Engineer: The surface this nanobody covers is a largely helical face of a RidA family protein, with a loop alongside and charged residues around a hydrophobic center.

Target: MPGGGGLLWAVAVSPDRTQDIRIQTLGALGVIDTYLKDAGLDRTRIVKAEIVVTDHDNKPAFDEAWASWMPAGYGPVRSFVQSVMPDGDMIEIIITAALPAGARDTSQASG

Starting nanobody: EVQLVESGGGLVQAGGSLRLSCAASGFTFSDSLFGWYRQAPGKQRVVVASIIFGDMTAYPDSVKGRFTISRDNAKNTVYLQMNSLKPEDTAVYYCAKYNLDPRWKIHWGQGTQVTVSS

The predicted pose of the binder on its target:
């Protein structure tokens, strides 16, 4: 699988995509928390984040939520891309996280 | 069965405070994402507060600073503290649980009426 068994990939959007950027960002972050927990990981294991937004002017609102969400002293490399997304989606967050040595295969936790 | 039961609504004077409760059952409470929504007559149902794991919260500008969502995992209960209430806050308030898989369905409570008089 991608990343050689030592990596987790996850893609998240907010469960409610009819809301403003602050609500959608929080929702997407909450989905990521669920995926991390199911894999036995936490936010400090994220090594890369790719953020797709429909309006780059929403970046400050994202940055505020991310700064509160990510533990102090941690933070992956991040990239931002503005793009068109359907149906009221304002943000999509794609993370790559590192598994500890000897950790279970993430395929069991993605269900 | 997922169940969400709101309580604590009623009539309150403008400038007053009210605390709504949402008793939840039928699912793992501590792992869930919740929101409070409201629906004024003739209007769409809209979010007024959201809460995720680690008790991070978000609010629309219209209520930010006045409303606070919280939860008590020991009691399986979500709260909405509403301060500095205004007549425009009059609505039916709904507790919501987000279903992450699949189809992104929202489980709704039955709602509780909040009426703010001038």
């Amino acid at each position: 699988m991608p990343g050689g068994g030592g990596l987790l990939w996850a893609v998240a959007v907010s469960p409610d995509r009819t809301q403003d950027i602050r609500i959608q960002t929080l929702g997407a972050l909450g989905v990521i928390d669920t995926y991390l927990k199911d894999a036995g990981l936490d936010r400090t294991r994220i090594v890369k984040a790719e953020i797709v937004v429909t309006d780059h002017d929403n970046k400050p609102a994202f940055d505020e939520a991310w700064a509160s969400w990510m533990p102090a002293g941690y933070g992956p490399v991040r990239s931002f891309v503005q793009s068109v997304m359907p149906d009221g989606d304002m943000i999509e967050i794609i993370i790559t996280a590192a598994l500890p040595a000897g950790a279970r295969d993430t395929s069991q936790a993605s269900g | 069965e997922v169940q969400l039961v709101e309580s604590g609504g009623g009539l309150v004077q403008a400038g007053g405070s009210l605390r709504l409760s949402c008793a939840a059952s039928g699912f793992t409470f501590s792992d869930s994402l919740f929101g409070w929504y409201r629906q004024a007559p003739g209007k769409q149902r809209v979010v007024v507060a959201s809460i995720i794991f680690g008790d991070m919260t978000a609010y629309p500008d219209s209520v930010k600073g006045r409303f606070t969502i919280s939860r008590d995992n020991a009691k399986n209960t979500v709260y909405l503290q509403m301060n500095s209430l205004k007549p425009e806050d009059t609505a039916v308030y709904y507790c919501a649980k987000y279903n992450l898989d699949p189809r992104w369905k929202i489980h709704w409570g039955q709602g509780t009426q909040v009426t703010v008089s001038s």

Analyst: The structures here are models, so every effect on binding is a prediction rather than a measurement. Numbering is sequential along each chain, with no antibody scheme.

Engineer: The first trial is Phe53→Thr in CDR2. The phenylalanine rests against target Asp33, and its backbone hydrogen-bonds to target Arg43. What happens?

Analyst: It is predicted to be tolerated. Threonine hydrogen-bonds to Asp33, perhaps offsetting the lost contacts. Only improvements are carried forward, so the parent sequence stays.

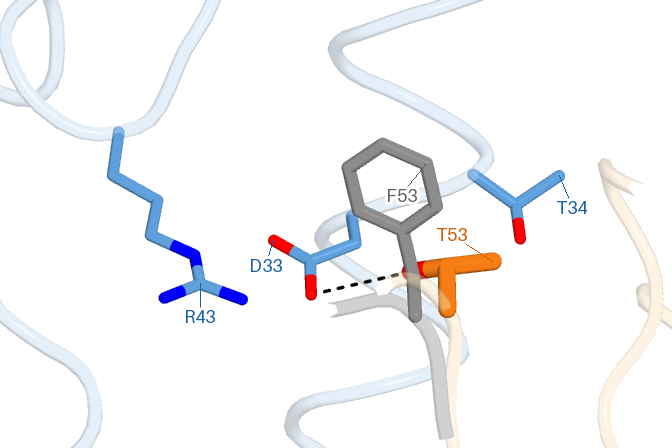
Phe53→Thr beside target Asp33, Thr34 and Arg43, with the old side chain gray, the new one orange and target residues blue. Dashes in these pictures mark polar contacts in a single prediction; the text follows the consensus of the predictions, so the two can differ.

Engineer: What about Trp104→Tyr + Ile106→Thr in CDR3? Trp104 touches target Pro15 and Val31, while Ile106 has no stable contact.

Analyst: The pair is far inferior by the score. The binder cannot be placed reliably, and neither mutation can be blamed separately.

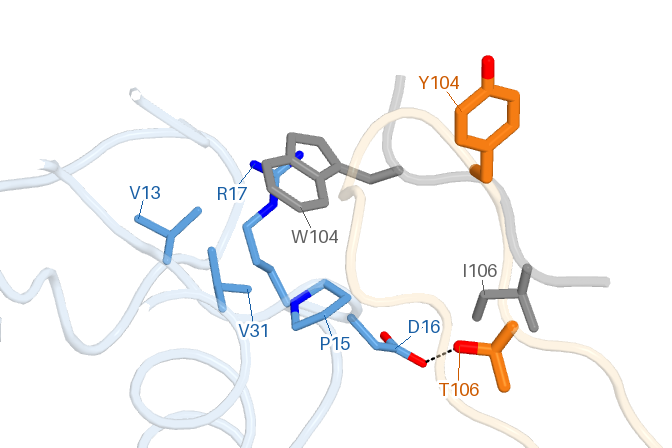
Trp104→Tyr + Ile106→Thr near target Pro15, Asp16 and Val31.

Engineer: Gly54 in CDR2 has no lasting contact with the target. How does Gly54→Ser fare?

Analyst: It is level by the score. Serine hydrogen-bonds to target Arg43, but binder Phe53 loses its bond there and binder Ile52 leaves target Leu29, which suggests an even trade.

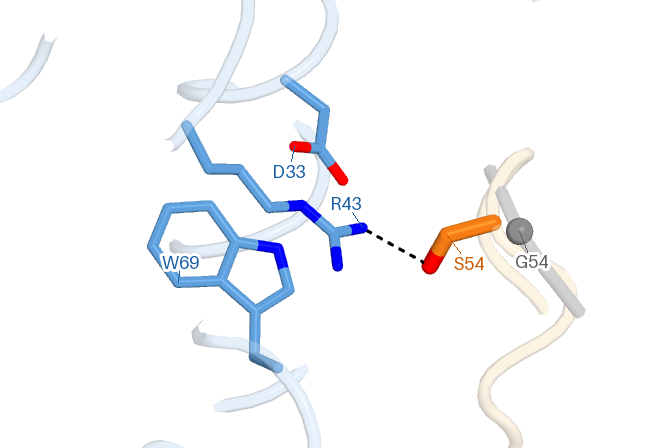
Gly54→Ser with target Asp33, Arg43 and Trp69.

Engineer: Its neighbor Asp55 also lacks a steady partner. And Asp55→Gly?

Analyst: That is a large predicted gain, and the variant becomes the parent sequence. Glycine makes no steady contact either. Binder Val47 shifts from target Gln19 to Thr18, while binder Ile52 and Phe53 lose target Leu29 and Arg43, respectively. These contacts do not explain the gain; glycine may ease the CDR2 turn or remove an unfavorable charge.

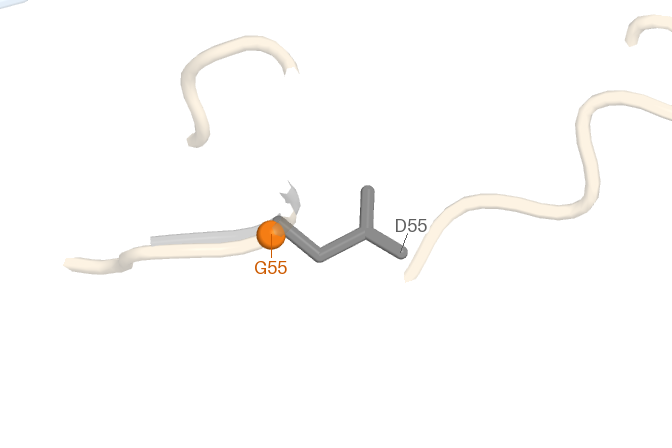
Asp55→Gly, with no target residue near enough to draw.

Engineer: Binder Ile52 lies against target Leu26 and Gly30. What does Ile52→Leu do?

Analyst: It makes a much poorer predicted binder, with no dependable placement. Both side chains are hydrophobic and equal in size, so the fit against this helix probably depends on where they branch.

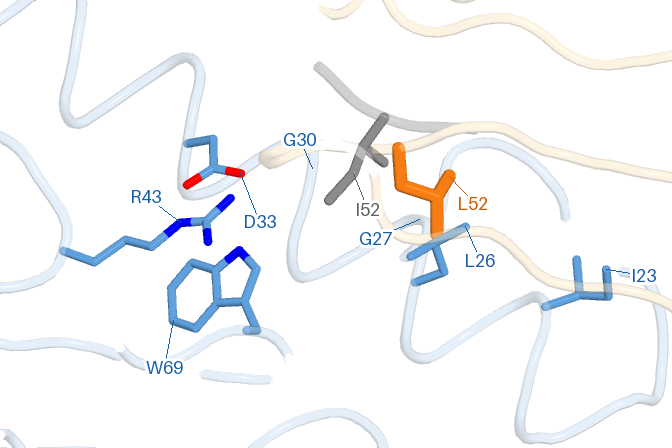
Ile52→Leu, overlaid on the parent's pose, with target Leu26, Gly27 and Gly30.

Engineer: Binder Ile106 now grazes target Pro15. How about Ile106→Asn?

Analyst: It is predicted to be advantageous and joins the parent sequence. Asparagine also only grazes Pro15, so contacts offer no explanation. A polar side chain may suit this peripheral position.

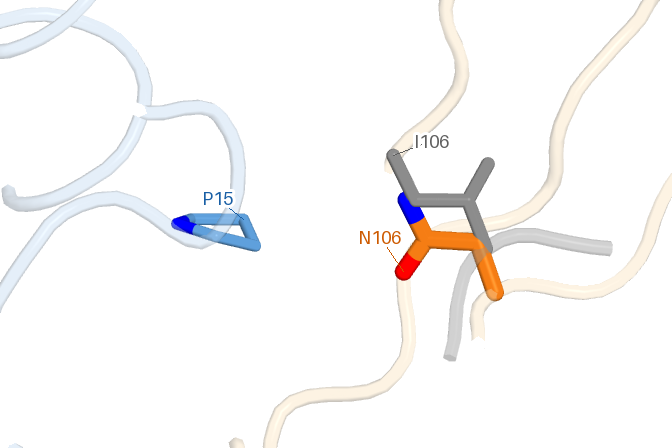
Ile106→Asn beside target Pro15.

Engineer: Binder Gly54 still has no steady partner. What does Gly54→Ser do in this background?

Analyst: Predicted binding is about unchanged. Serine again hydrogen-bonds to target Arg43, while binder Leu100 loses target Val31. An added hydrogen bond may gain little when it replaces bonds to water.

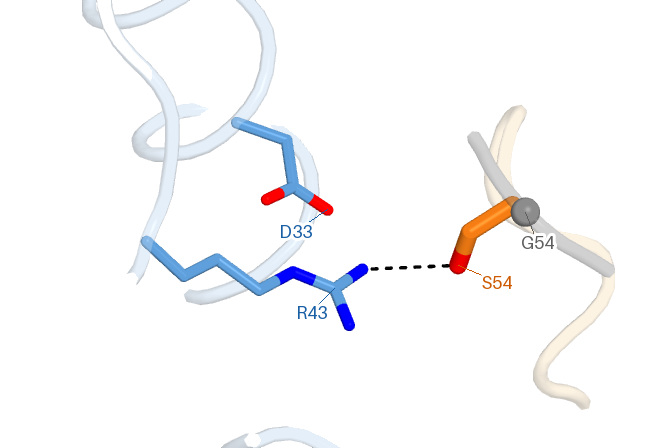
Gly54→Ser with target Asp33 and Arg43.

Engineer: In CDR1, Leu33 sits against target Gly30. What comes of Leu33→Val?

Analyst: A large predicted loss. Valine still touches Gly30, so the cause is not obvious. Glycine leaves the helix surface open, and the longer leucine may cover it more fully.

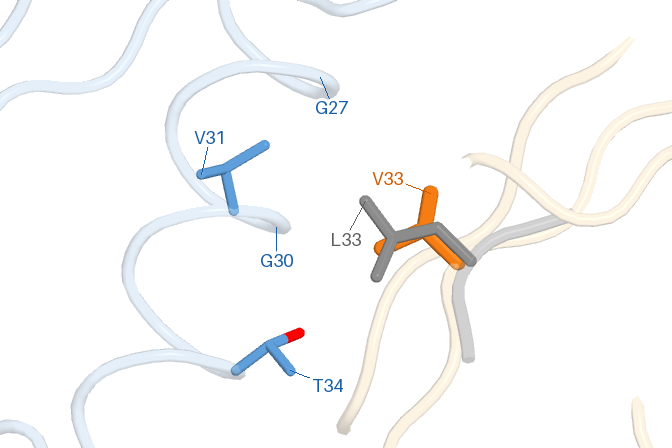
Leu33→Val with target Gly27, Gly30, Val31 and Thr34.

Engineer: Ala58 in CDR2 nestles against target Ile23 and Leu26. And Ala58→Asp?

Analyst: It is predicted to be severely damaging. No trustworthy pose emerges, plausibly because burying a charge against two hydrophobic side chains is costly.

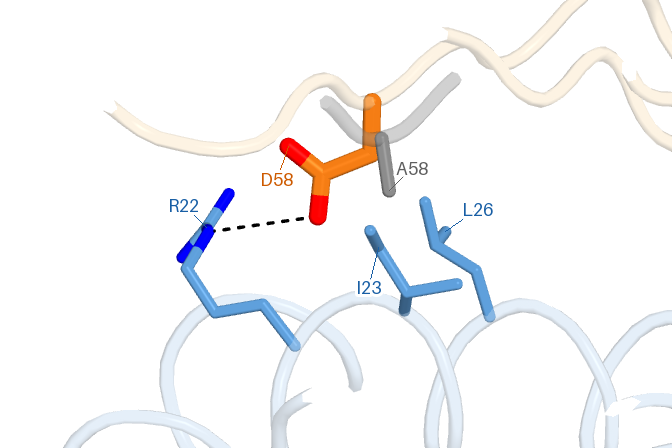
Ala58→Asp with target Arg22, Ile23 and Leu26.

Engineer: Next is Met56→Ile + Tyr98→Phe. Met56 in CDR2 contacts target Leu26, Ala65, Ser68 and Trp69, and Tyr98 in CDR3 contacts target Pro15 and Asp16.

Analyst: That variant is far inferior by the score, and its placement is uncertain. This trial alone cannot separate the two mutations.

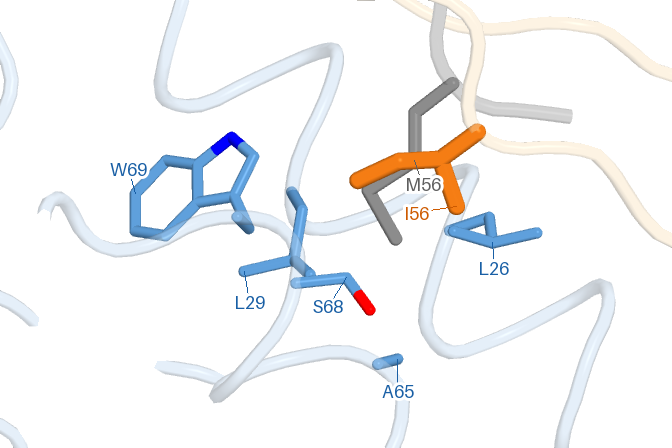
Met56→Ile with target Leu26, Ala65, Ser68 and Trp69.

Engineer: Then what about Tyr98→Phe alone, against the same Pro15 and Asp16?

Analyst: It is predicted to be tolerated, though it is not kept. The ring retains both partners, so the hydroxyl seems dispensable, which points to Met56→Ile in the previous loss. Contacts elsewhere shuffle: binder Tyr37, for example, gains a hydrogen bond to target Thr18 and stops packing against Asp16.

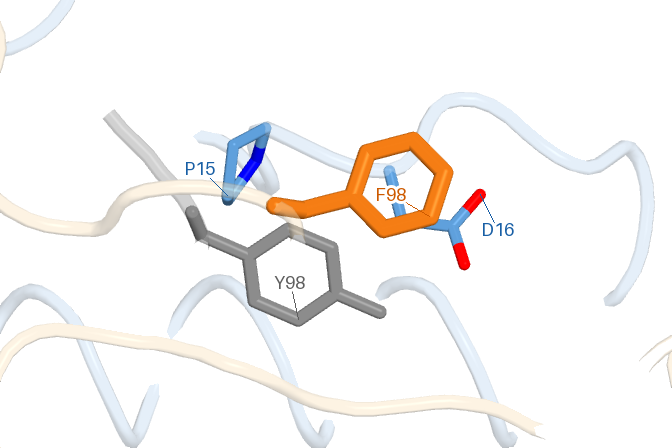
Tyr98→Phe beside target Pro15 and Asp16.

Engineer: How does Ala58→Leu + Asn106→Ile compare? Ala58 meets target Ile23 and Leu26, and Asn106 brushes target Pro15.

Analyst: It is a much poorer predicted binder, without a reliable pose. Restoring isoleucine undoes an earlier gain, and leucine may crowd the helix, but their shares are unresolved.

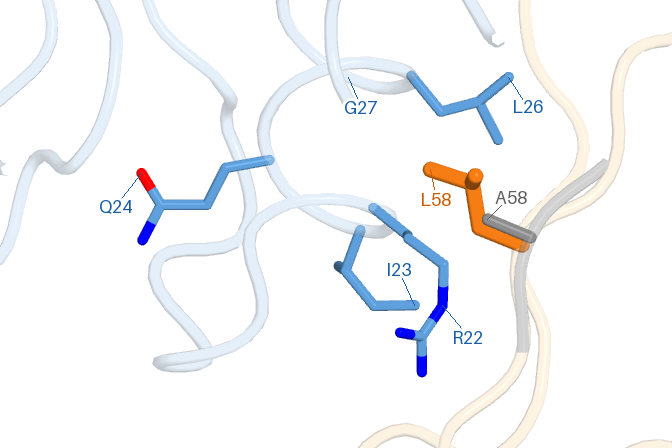
Ala58→Leu, overlaid on the parent's pose, with target Arg22, Ile23 and Leu26.

Engineer: Tyr59 in CDR2 skims target Asp20 and Ile23. What of Tyr59→Phe?

Analyst: It roughly ties by the score. Phenylalanine keeps the same faint contacts, suggesting that the hydroxyl contributes little.

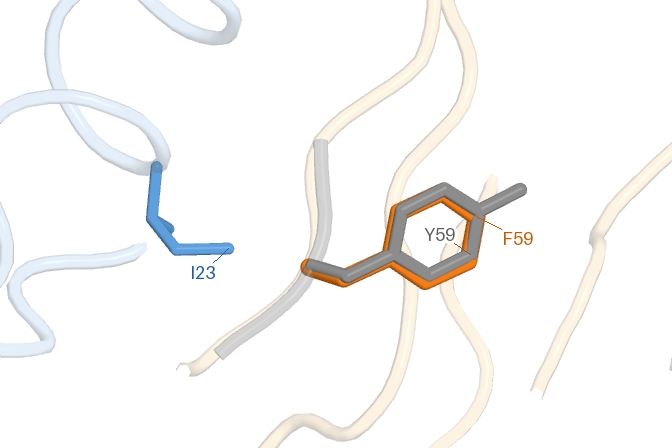
Tyr59→Phe beside target Ile23.

Engineer: Asp31 in CDR1 lies against target Lys37 and forms a salt bridge with it. And Asp31→Gly?

Analyst: The predicted effect is neutral. The bridge disappears, and the glycine backbone hydrogen-bonds to target Thr34. That may compensate, or a salt bridge at the rim may simply be worth little.

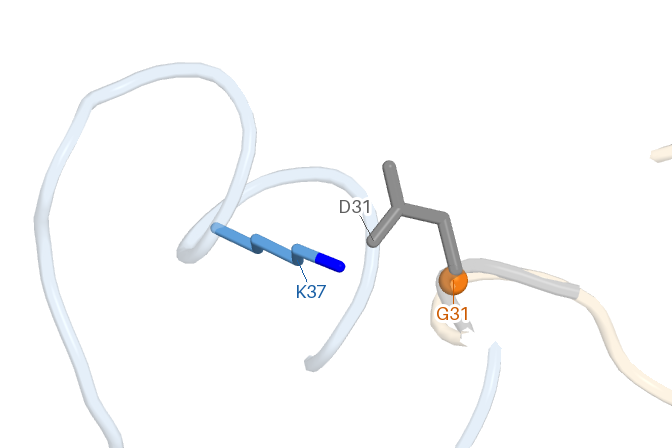
Asp31→Gly beside target Lys37.

Engineer: What about Asp31→Glu + Tyr98→Asn, starting from that bridge and the ring's contacts with target Pro15 and Asp16?

Analyst: Together they bring a large predicted loss. Glutamate preserves the bridge, but asparagine touches only Pro15, and binder Tyr37 also loses its packing against Asp16. Removing the ring is the likelier cause, although it is not isolated.

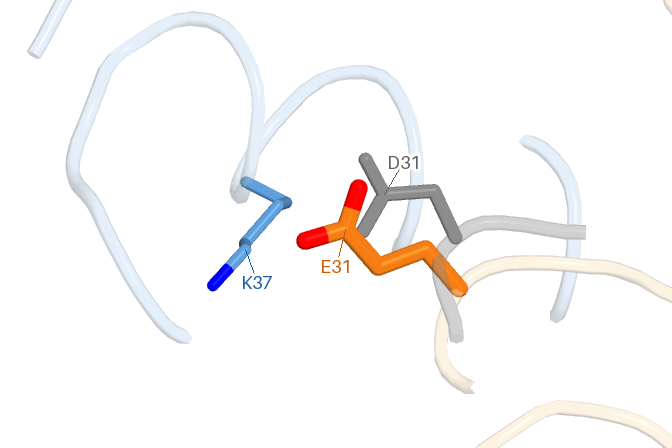
Asp31→Glu beside target Lys37.

Engineer: Binder Met56 spans target Leu26, Ala65, Ser68 and Trp69. How does Met56→Val do?

Analyst: It is far inferior by the score. Valine loses Ala65 and keeps the others, while binder Ala58 picks up target Arg22. Like isoleucine, valine branches near the backbone and probably lacks methionine's flexible reach between the helices.

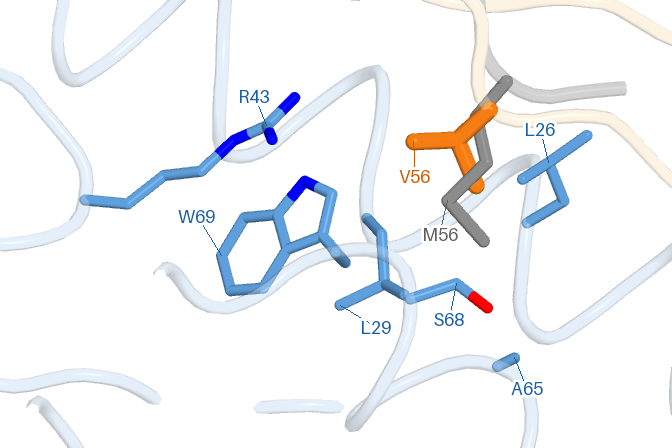
Met56→Val with target Leu26, Ala65, Ser68 and Trp69.

Engineer: And Ala58→Ser, where the methyl group meets target Ile23 and Leu26?

Analyst: It is predicted to be very damaging, leaving no convincing pose. Alongside the aspartate and leucine variants, this suggests that the site needs something both small and nonpolar.

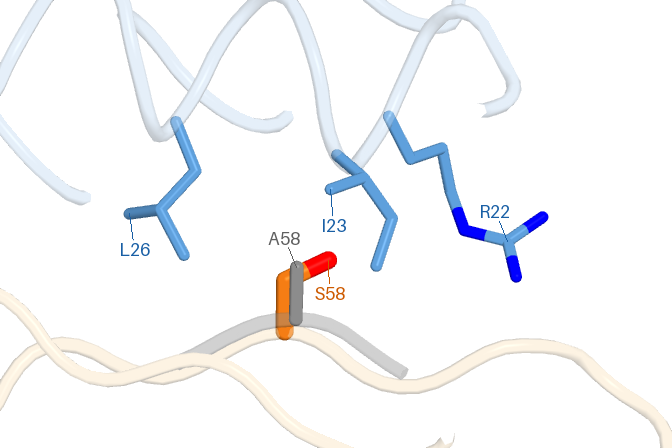
Ala58→Ser with target Arg22, Ile23 and Leu26.

Engineer: Thr57 in CDR2 lightly touches target Leu26. What follows from Thr57→Leu?

Analyst: A much poorer predicted binder, which cannot be positioned with confidence. So faint a contact does not explain that. Threonine favors extended strands and may help align binder Met56 and Ala58.

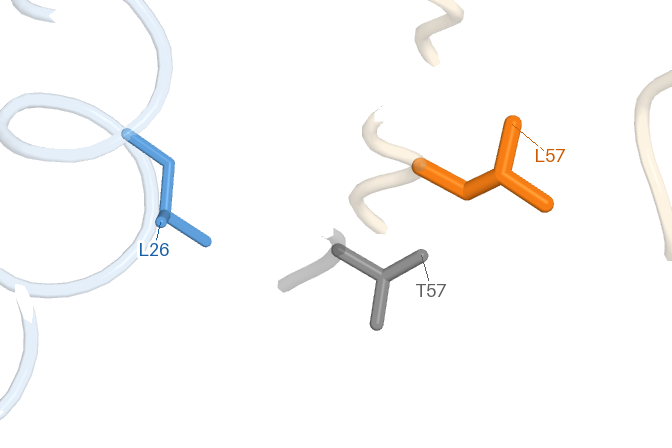
Thr57→Leu beside target Leu26.

Engineer: Consider Phe53→Thr + Trp104→Gly. In the current parent sequence, Phe53 contacts target Asp33 and Lys37 and again has its backbone bond to Arg43. Trp104 no longer has a stable contact.

Analyst: The pair is superior by the score and is kept. Threonine only brushes Asp33 and glycine has no steady partner, so the contacts leave the gain unexplained. Phe53→Thr was neutral alone, but in a different background, so neither mutation can take the credit.

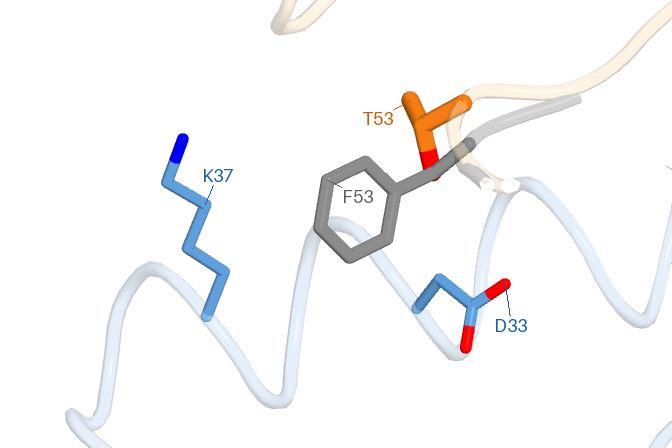
Phe53→Thr with target Asp33 and Lys37.

Engineer: Which design is best overall?

Analyst: The one carrying Phe53→Thr + Asp55→Gly + Trp104→Gly + Ile106→Asn. It is a far better predicted binder than the start, with a confidently modeled interface.

Its sequence: EVQLVESGGGLVQAGGSLRLSCAASGFTFSDSLFGWYRQAPGKQRVVVASIITGGMTAYPDSVKGRFTISRDNAKNTVYLQMNSLKPEDTAVYYCAKYNLDPRGKNHWGQGTQVTVSS

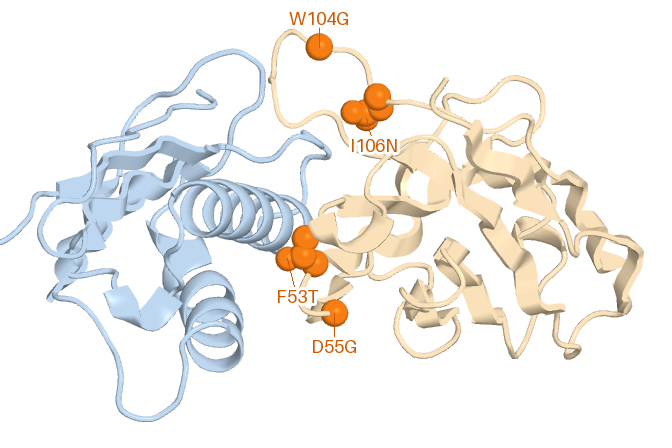
The whole final complex, with the target pale blue, the binder pale orange and side chains that differ from the start as orange spheres.

Engineer: What does this target want from a binder?

Analyst: The predictions favor closely fitted hydrophobic side chains on the helices: binder Leu33 over target Gly30, Ile52 over Leu26 and Gly30, a small Ala58 against Ile23 and Leu26, and a long, flexible Met56 reaching Ser68 and Trp69. At the target's Pro15 and Asp16 loop, they favor an aromatic ring at binder position 98. Binder Tyr37, Val47, Leu100 and Pro102 also make contact, but their preferences are untested.

The predicted gains come from smaller or more polar residues outside that core, while the salt bridge to target Lys37 and an added hydrogen bond to Arg43 appear optional. On the binder, the predictions argue against shortening or rebranching positions 33, 52 and 56, placing leucine at 57, or adding charge, polarity or probably bulk at 58.